Designing a minibinder against BrxF

A phenylalanine on one of the target's helices offers its aromatic ring to a binder, amid leucines, small polar residues and acidic side chains. The target is BrxF, a P-loop-containing protein of the BREX-3 system from Cyanophyceae, and the binder is a 90-residue minibinder. All structures and binding changes here come from computation, with nothing measured at the bench.

Target sequence: MNDHLERIVQAVQQINQAPELHRHRLILVVVAAMQTLSFQEIADQLGFHYINVNFELSQRLLEVSKQQQPIKAFRLLNDEIIGQPVQQGLVLDHFEILFDPGLRLDPMRYLLDVSRYYTVVARWNGSYDKGYLVYAEPGHPEYVQYQPKDGVIISVESNP

Starting binder: MSEIERELDKDRKFLEDNFPENHEDARKIGERIKKTVEKLKSLASKENYERALEKAKDFLKKVDKMPESQLVLKISQLIKDAKDLLMEGQ

This is the structural model for those sequences.
């Protein structure tokens, strides 16, 4: 049960021992539906700043007209939600809202850019199949297929 | 903080703590919000209550067709709209 959490913590510790060797410090954690892994607990154990992105961005988008959402979404995310935490790392939980094409964000590029400055542990609620991270289905407007590169670490729970 | 604000803030907190994984979860949260609106009927004008209730019913009618990425935003909008409508004129 805690084996997956221990592997995530260990991966972060290895990165932090030589951060100059990692262009991007991004760990994508693949979870299954009904997963018991707590990203709040991961953040607490690492001393990282925890953010539920779907929730936090949704609260702020309530004050923004639909037409202004793609104009303001990046600044809301970057300046108000992520900000400049004193911690050297982030745990990003539930960030599927970033795949909404109406926001005109590139979520994978954003995560890669942020991971140059912070160690980022991010929850992947899609699938991981044949070396690719997949969100949504082919033909769906939010469909993304991402092949990890540039030292991005994919953490997948071993079958218990 | 008014009773309307307090009760709908409980629904906002429930959303934060019980993240909807799918459309069924979102529907259950929508039903919870609808029941909160119904509980608050006597604290608003009839017109404002009926408008808030219609927002909740409309959400429930549409929830199965909403993109999953938008469920939290749409639920958050419902909570805000219901609060604003029930408190209008207070």
């Amino acid at each position: 049960m805690n084996d997956h959490l221990e592997r995530i913590v260990q991966a972060v510790q290895q990165i932090n021992q030589a951060p100059e060797l990692h262009r991007h410090r991004l760990i994508l954690v693949v979870v299954a539906a009904m997963q018991t892994l707590s990203f709040q607990e991961i953040a607490d154990q690492l001393g990282f700043h925890y953010i539920n992105v779907n929730f936090e961005l949704s609260q702020r988008l309530l004050e923004v007209s639909k037409q202004q959402q793609p104009i303001k979404a990046f600044r809301l995310l970057n300046d108000e939600i992520i900000g400049q935490p004193v911690q050297q790392g982030l745990v990003l939980d539930h960030f599927e809202i970033l795949f909404d094409p109406g926001l005109r964000l590139d979520p994978m590029r954003y995560l890669l850019d942020v991971s140059r400055y912070y160690t980022v542990v991010a929850r992947w609620n899609g699938s991981y199949d044949k070396g690719y991270l997949v969100y949504a289905e082919p033909g769906h407007p939010e469909y993304v297929q991402y092949q990890p590169k540039d030292g991005v670490i994919i953490s997948v729970e071993s079958n218990p | 903080m008014s009773e309307i604000e307090r009760e709908l803030d409980k629904d906002r907190k429930f959303l934060e703590d019980n993240f909807p994984e799918n459309h069924e979860d979102a529907r259950k949260i929508g039903e919870r919000i609808k029941k909160t609106v119904e509980k608050l009927k006597s604290l608003a004008s009839k017109e404002n209550y009926e408008r808030a209730l219609e927002k909740a019913k409309d959400f429930l009618k549409k929830v199965d067709k909403m993109p999953e990425s938008q469920l939290v935003l749409k639920i958050s909008q419902l909570i805000k709209d219901a609060k604003d409508l029930l408190m209008e004129g207070q």

That ring is the target's Phe55. The binder faces the site with its first helix, a nearby loop and its fourth helix. Every mutation is in the binder, and each mutant is compared with the baseline, the best design so far.

Problem. The binder's Leu15, in the first helix, rests on the target's Phe55, while its Val72, in the fourth, lies against Asn54 and Phe55. What happens with methionine in place of Leu15 and glutamine in place of Val72?

Solution. The mutant is a far poorer predicted binder and has no reliable modelled pose. A polar amide may sit badly against the ring, but the effects of the two mutations cannot be separated.

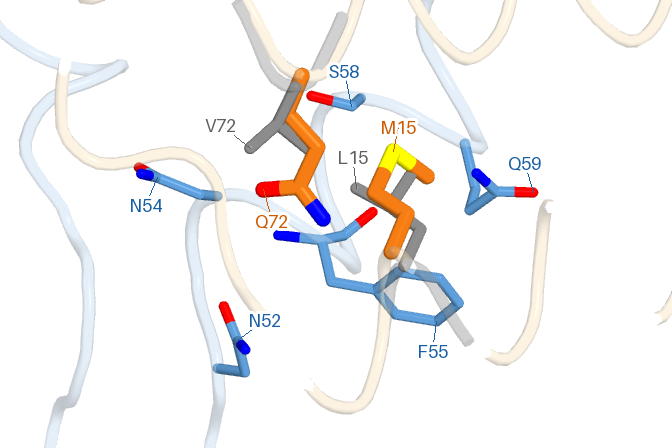
Methionine in place of Leu15 and glutamine in place of Val72, near the target's Asn54 and Phe55, with old side chains gray, new ones orange and target residues blue. Here and below, any dashes link polar atoms that lie close in one sampled model; the text goes by what most predictions agree on, which may be fewer bonds.

Problem. Leu15 meets the target's Phe55 with a branched aliphatic side chain. How does phenylalanine in place of Leu15 fare?

Solution. It is predicted to weaken binding greatly. The new ring still touches Phe55, as the binder's Phe19 now does, and its Ser69 reaches the target's Asp100. A rigid ring may fit this space less well than leucine.

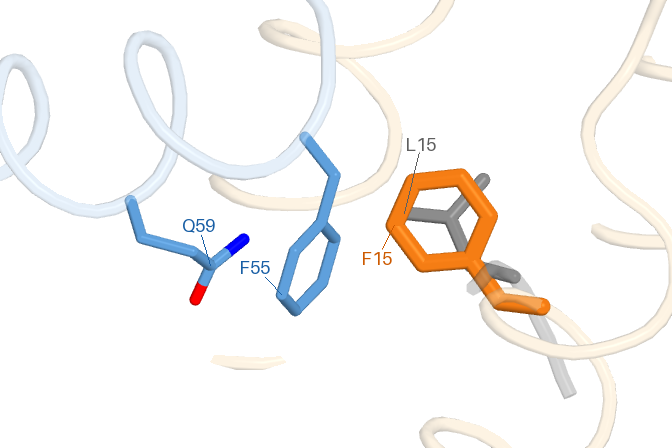
Phenylalanine in place of Leu15, by the target's Phe55 and Gln59.

Problem. What about tryptophan in place of Leu15, again facing the target's Phe55?

Solution. Affinity is expected to fall sharply. Tryptophan keeps the Phe55 contact, but the binder's Phe19 leaves the target's Asn54 and its Glu21 meets His94. The extra bulk probably shifts the neighbouring loop.

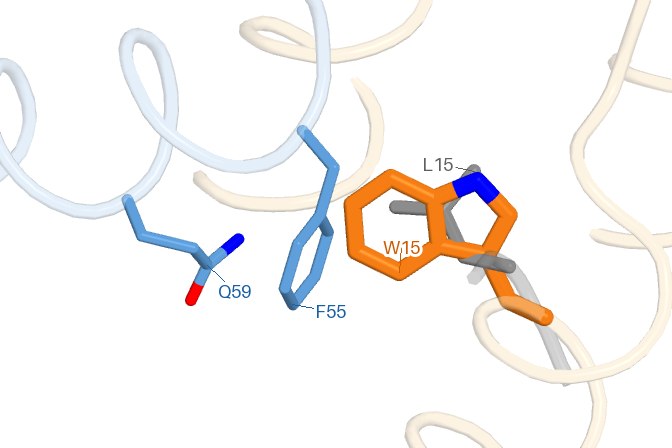
Tryptophan in place of Leu15, by the target's Phe55 and Gln59.

Problem. In the binder's fourth helix, Leu73 lies against the target's Ser58 and Leu61, with a backbone hydrogen bond to Ser58. What does methionine in place of Leu73 do?

Solution. This mutation is expected to reduce affinity. Methionine keeps those interactions and also reaches the target's Leu62, so the contacts do not explain the decline. Its flexibility may carry a cost.

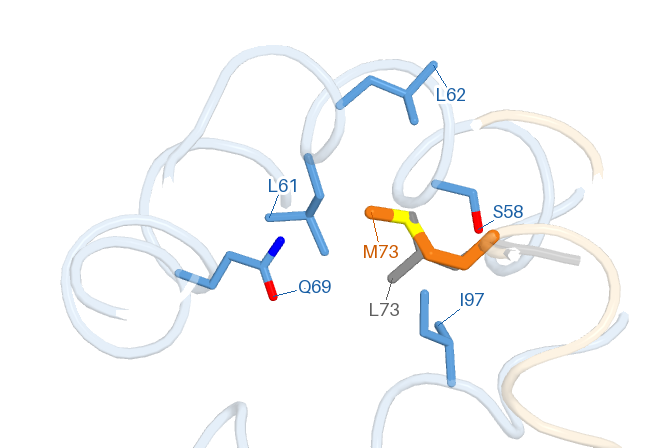
Methionine in place of Leu73, near the target's Ser58, Leu61 and Leu62.

Problem. Ser69, in the same helix, touches the target's Glu96 and hydrogen-bonds to Glu142. What follows from phenylalanine in place of Ser69?

Solution. Predicted binding is much weaker. The ring spreads across the target's Glu96, Ile97, Asp100 and Glu142, but the hydrogen bond is gone. Covering carboxylates with a group that cannot replace their water is probably costly.

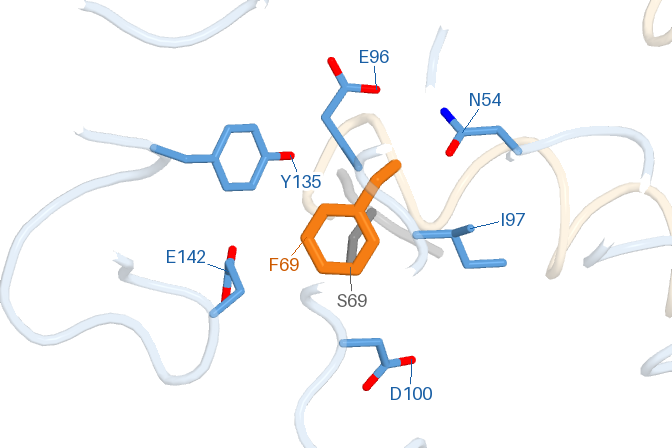
Phenylalanine in place of Ser69, among the target's Glu96, Ile97, Asp100 and Glu142.

Problem. Arg12, in the binder's first helix, only grazes the target's Phe55 and Gln59. Does lysine in place of Arg12 matter?

Solution. Predicted affinity is essentially unchanged, and the baseline stays. Lysine sits more closely against both residues, and the binder's Phe19 gains contact with Phe55. Either long, positive side chain seems to serve.

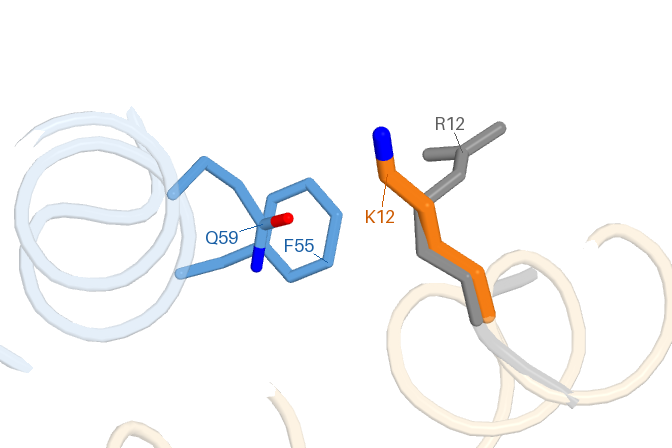
Lysine in place of Arg12, by the target's Phe55 and Gln59.

Problem. Ser76, in the fourth helix, hydrogen-bonds to the target's Gln59 and touches Leu62. What is the effect of glycine in place of Ser76?

Solution. The result is a much poorer predicted binder. The hydrogen bond disappears, glycine hardly reaches Leu62, and the binder's Lys80 loses Leu62 too. The missing hydroxyl and glycine's tendency to loosen helices may both contribute.

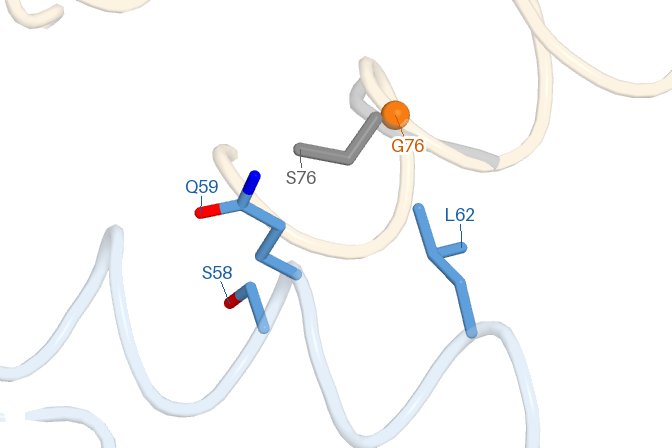
Glycine in place of Ser76, near the target's Ser58, Gln59 and Leu62.

Problem. Leu73 bonds through its backbone to the target's Ser58 and sits against Ser58 and Leu61. How does histidine in place of Leu73 compare?

Solution. It is predicted to weaken binding. The same contacts persist, so they offer little explanation, though a flat, polar ring may fit awkwardly beside Leu61.

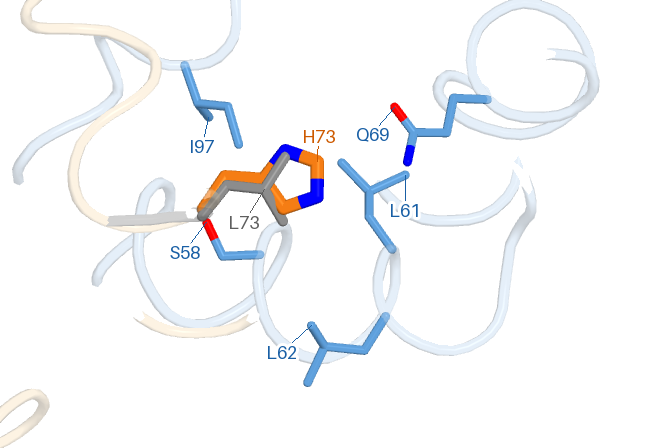
Histidine in place of Leu73, near the target's Ser58 and Leu61.

Problem. Glu16, in the first helix, leans on the target's Phe55, close to the like charge of Glu56. What comes of serine in place of Glu16?

Solution. Serine is expected to reduce affinity, although it removes the charge pairing and still touches Phe55. Glutamate's longer chain may cover the ring better, outweighing any repulsion.

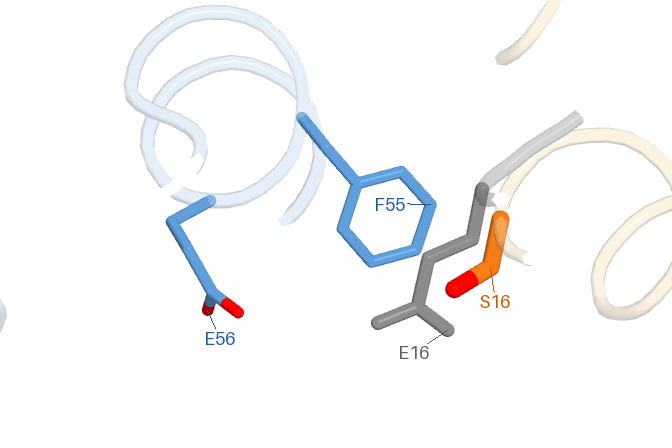
Serine in place of Glu16, by the target's Phe55 and Glu56.

Problem. The binder's Phe19, in the loop, rests against the target's Asn54 and His94, and its Gln70, in the fourth helix, hydrogen-bonds to Asp100. What happens with tyrosine in place of Phe19 and glutamate in place of Gln70?

Solution. Together they are predicted to weaken binding severely, and no trustworthy pose emerges. Glutamate would face Asp100 with a like charge and no hydrogen to donate, but this mutant alone cannot assign the cause.

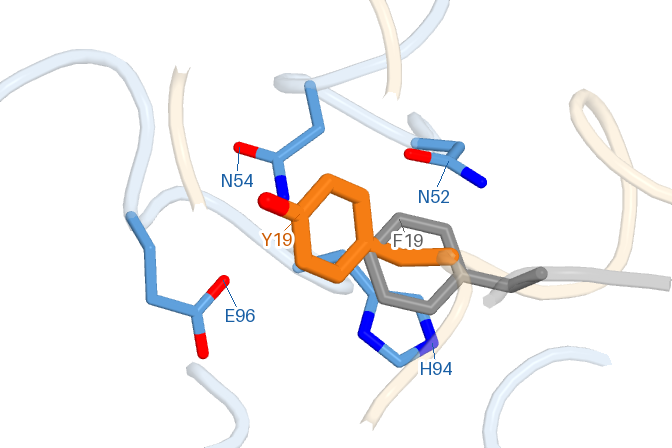
Tyrosine in place of Phe19, near the target's Asn54 and His94.

Problem. What does tyrosine in place of Phe19 do by itself, where phenylalanine touches the target's Asn54 and His94?

Solution. This mutant is a better predicted binder and becomes the baseline. Tyrosine keeps both contacts and adds a hydrogen bond to Asn54, the likely source of the gain. The comparison also points to glutamate at binder position 70 as the trouble in the preceding pair.

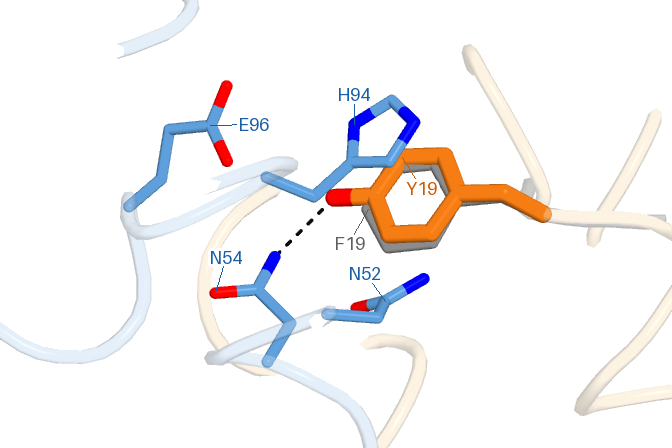
Tyrosine in place of Phe19, with the target's Asn52, Asn54, His94 and Glu96.

Problem. With Tyr19 carried forward, the binder's Glu16 still lies on the target's Phe55 near Glu56. What does arginine in place of Glu16 change?

Solution. Predicted binding stays about level, so glutamate remains. Arginine keeps the Phe55 contact without the like-charge pairing, and the binder's Arg12 settles against Gln59. Taken with the serine mutant, this suggests that length matters more here than charge.

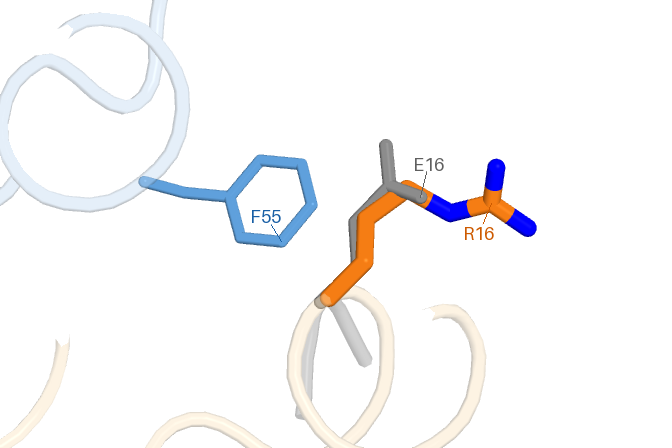
Arginine in place of Glu16, by the target's Phe55.

Problem. Val72 sits against the target's Asn54 and Phe55. How does arginine in place of Val72 fare?

Solution. A large drop in affinity is expected, and the complex cannot be modelled with confidence. As the earlier glutamine mutant hinted, this spot seems unsuited to a long, polar side chain.

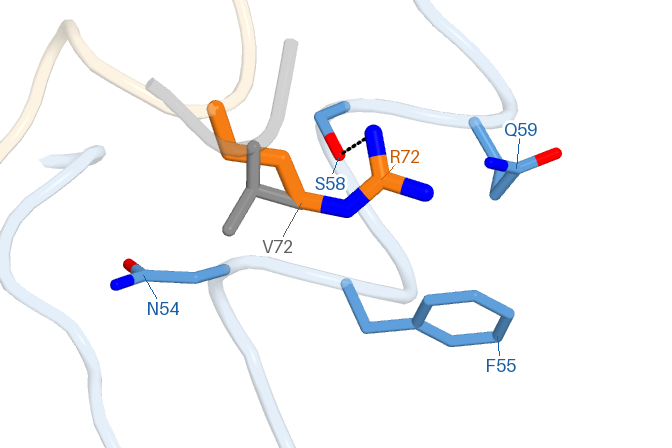
Arginine in place of Val72, near the target's Asn54, Phe55 and Ser58.

Problem. Arg12 skims the target's Phe55 and Gln59, and Leu15 rests on Phe55. What results from glutamine in place of Arg12 with tyrosine in place of Leu15?

Solution. The pair makes a poorer predicted binder. Glutamine touches as lightly as arginine and tyrosine stays on Phe55, while the binder's Ser69 trades the target's Glu96 for Asp100. The decline fits the other aromatics at position 15, though glutamine may share in it.

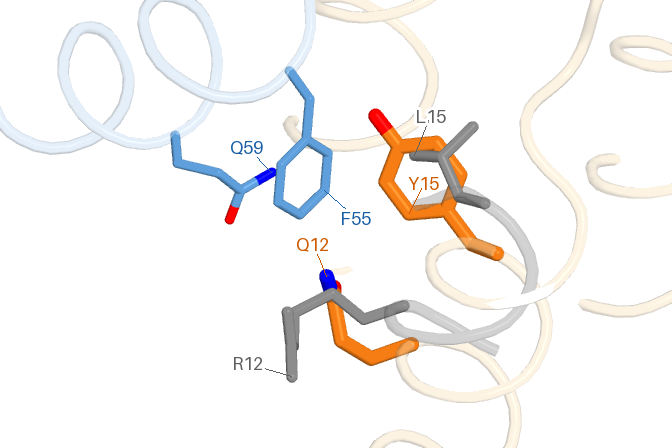
Glutamine in place of Arg12 and tyrosine in place of Leu15, by the target's Phe55 and Gln59.

Problem. Leu73 contacts the target's Ser58 and Leu61, with its backbone bond to Ser58, and Gln77, a turn along, lies on Leu62. What about proline in place of Leu73 and aspartate in place of Gln77?

Solution. These mutations are expected to reduce affinity greatly. Proline touches Ser58 and Ile97 but loses Leu61 and the hydrogen bond, and aspartate scarcely reaches Leu62. Proline may distort the helix, and a short, charged side chain is a poor match for leucine, so either could be responsible.

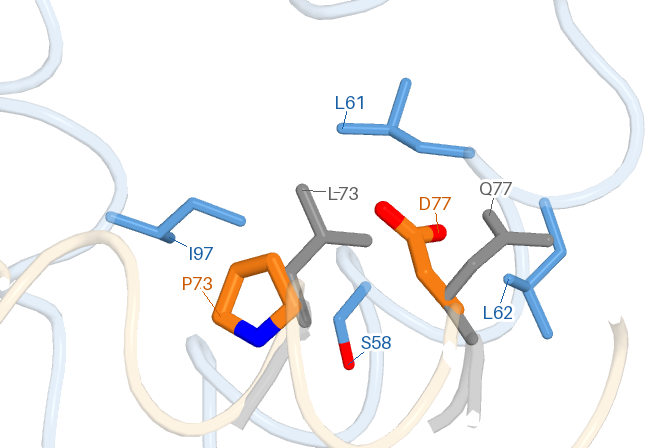
Proline in place of Leu73 and aspartate in place of Gln77, near the target's Ser58, Leu61, Leu62 and Ile97.

Problem. Tyr19 touches the target's Asn54 and His94 and hydrogen-bonds to Asn54, while Glu68, in the fourth helix, just brushes Tyr135. What happens with asparagine in place of Tyr19 and arginine in place of Glu68?

Solution. The pair is predicted to strengthen binding, and both mutations enter the baseline. Asparagine hydrogen-bonds to both Asn54 and His94, while arginine lightly touches Glu96, Asn125 and Tyr135. The binder's Glu16 gains a backbone hydrogen bond to Asn52, although its Gln70 loses the bond to Asp100 and its Glu21 nears the like-charged Glu96. Better polar pairing in the loop and a positive charge near an acidic patch could each help, and neither can be credited alone.

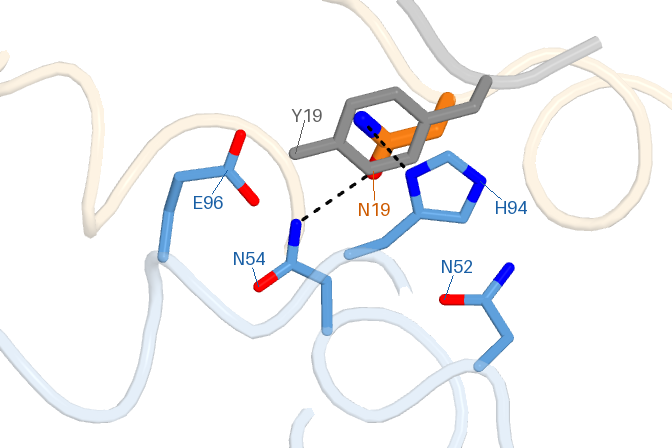
Asparagine in place of Tyr19, near the target's Asn52, Asn54 and His94.

Problem. Leu73 still meets the target's Ser58 and Leu61, backbone bond included, and Gln77 still lies on Leu62. What is the effect of serine in place of Leu73 and leucine in place of Gln77?

Solution. Expected affinity is about the same, and neither mutation is kept. Serine loses the backbone bond and only grazes Ser58 and Ile97, but leucine rests on Leu62 and the binder's Ser76 gains a hydrogen bond to Ser58. These may offset what is lost, so Leu73 appears replaceable in some settings.

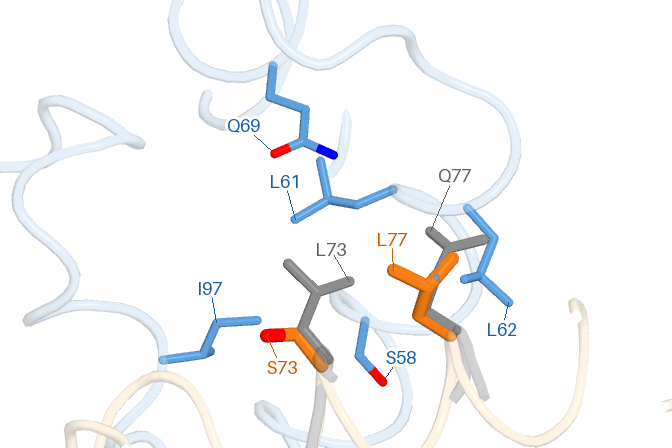
Serine in place of Leu73 and leucine in place of Gln77, near the target's Ser58, Leu62 and Ile97.

The best design overall carries asparagine in place of Phe19 and arginine in place of Glu68. It is a far better predicted binder than the starting design, with a confidently modelled interface.

Final binder: MSEIERELDKDRKFLEDNNPENHEDARKIGERIKKTVEKLKSLASKENYERALEKAKDFLKKVDKMPRSQLVLKISQLIKDAKDLLMEGQ

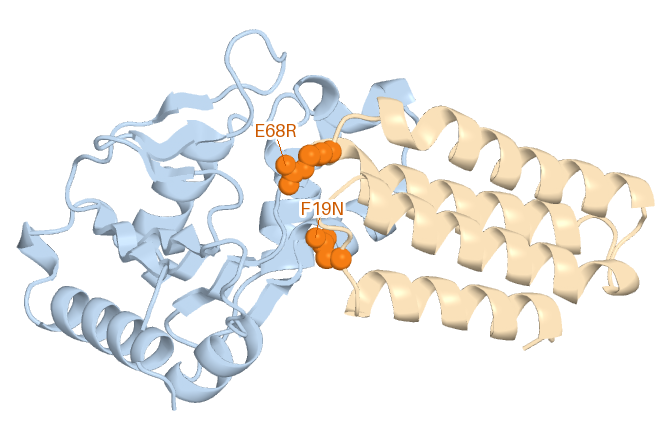
The final complex, with the target pale blue, the binder pale orange and side chains that differ from the start as orange spheres.

What does this target want? Around its Asn54 and Phe55, the predictions favor modest aliphatic side chains, the binder's Leu15 and Val72, with a long side chain at position 16. At position 19 they favor a hydrogen-bonding partner for the target's Asn54 and His94, with asparagine doing best in the company of Arg68. They also favor the binder's small hydroxyls, Ser69 for the target's Glu142 and Ser76 for its Gln59. Along the target's Ser58, Leu61 and Leu62, the binder's Leu73 and Gln77 serve, and serine with leucine does about as well.

The predictions argue against aromatics at binder positions 15 and 69, long polar side chains at 72, glycine at 76, and methionine or histidine at 73. They also disfavor proline at 73 combined with aspartate at 77, and an acid at 70, facing the target's Asp100.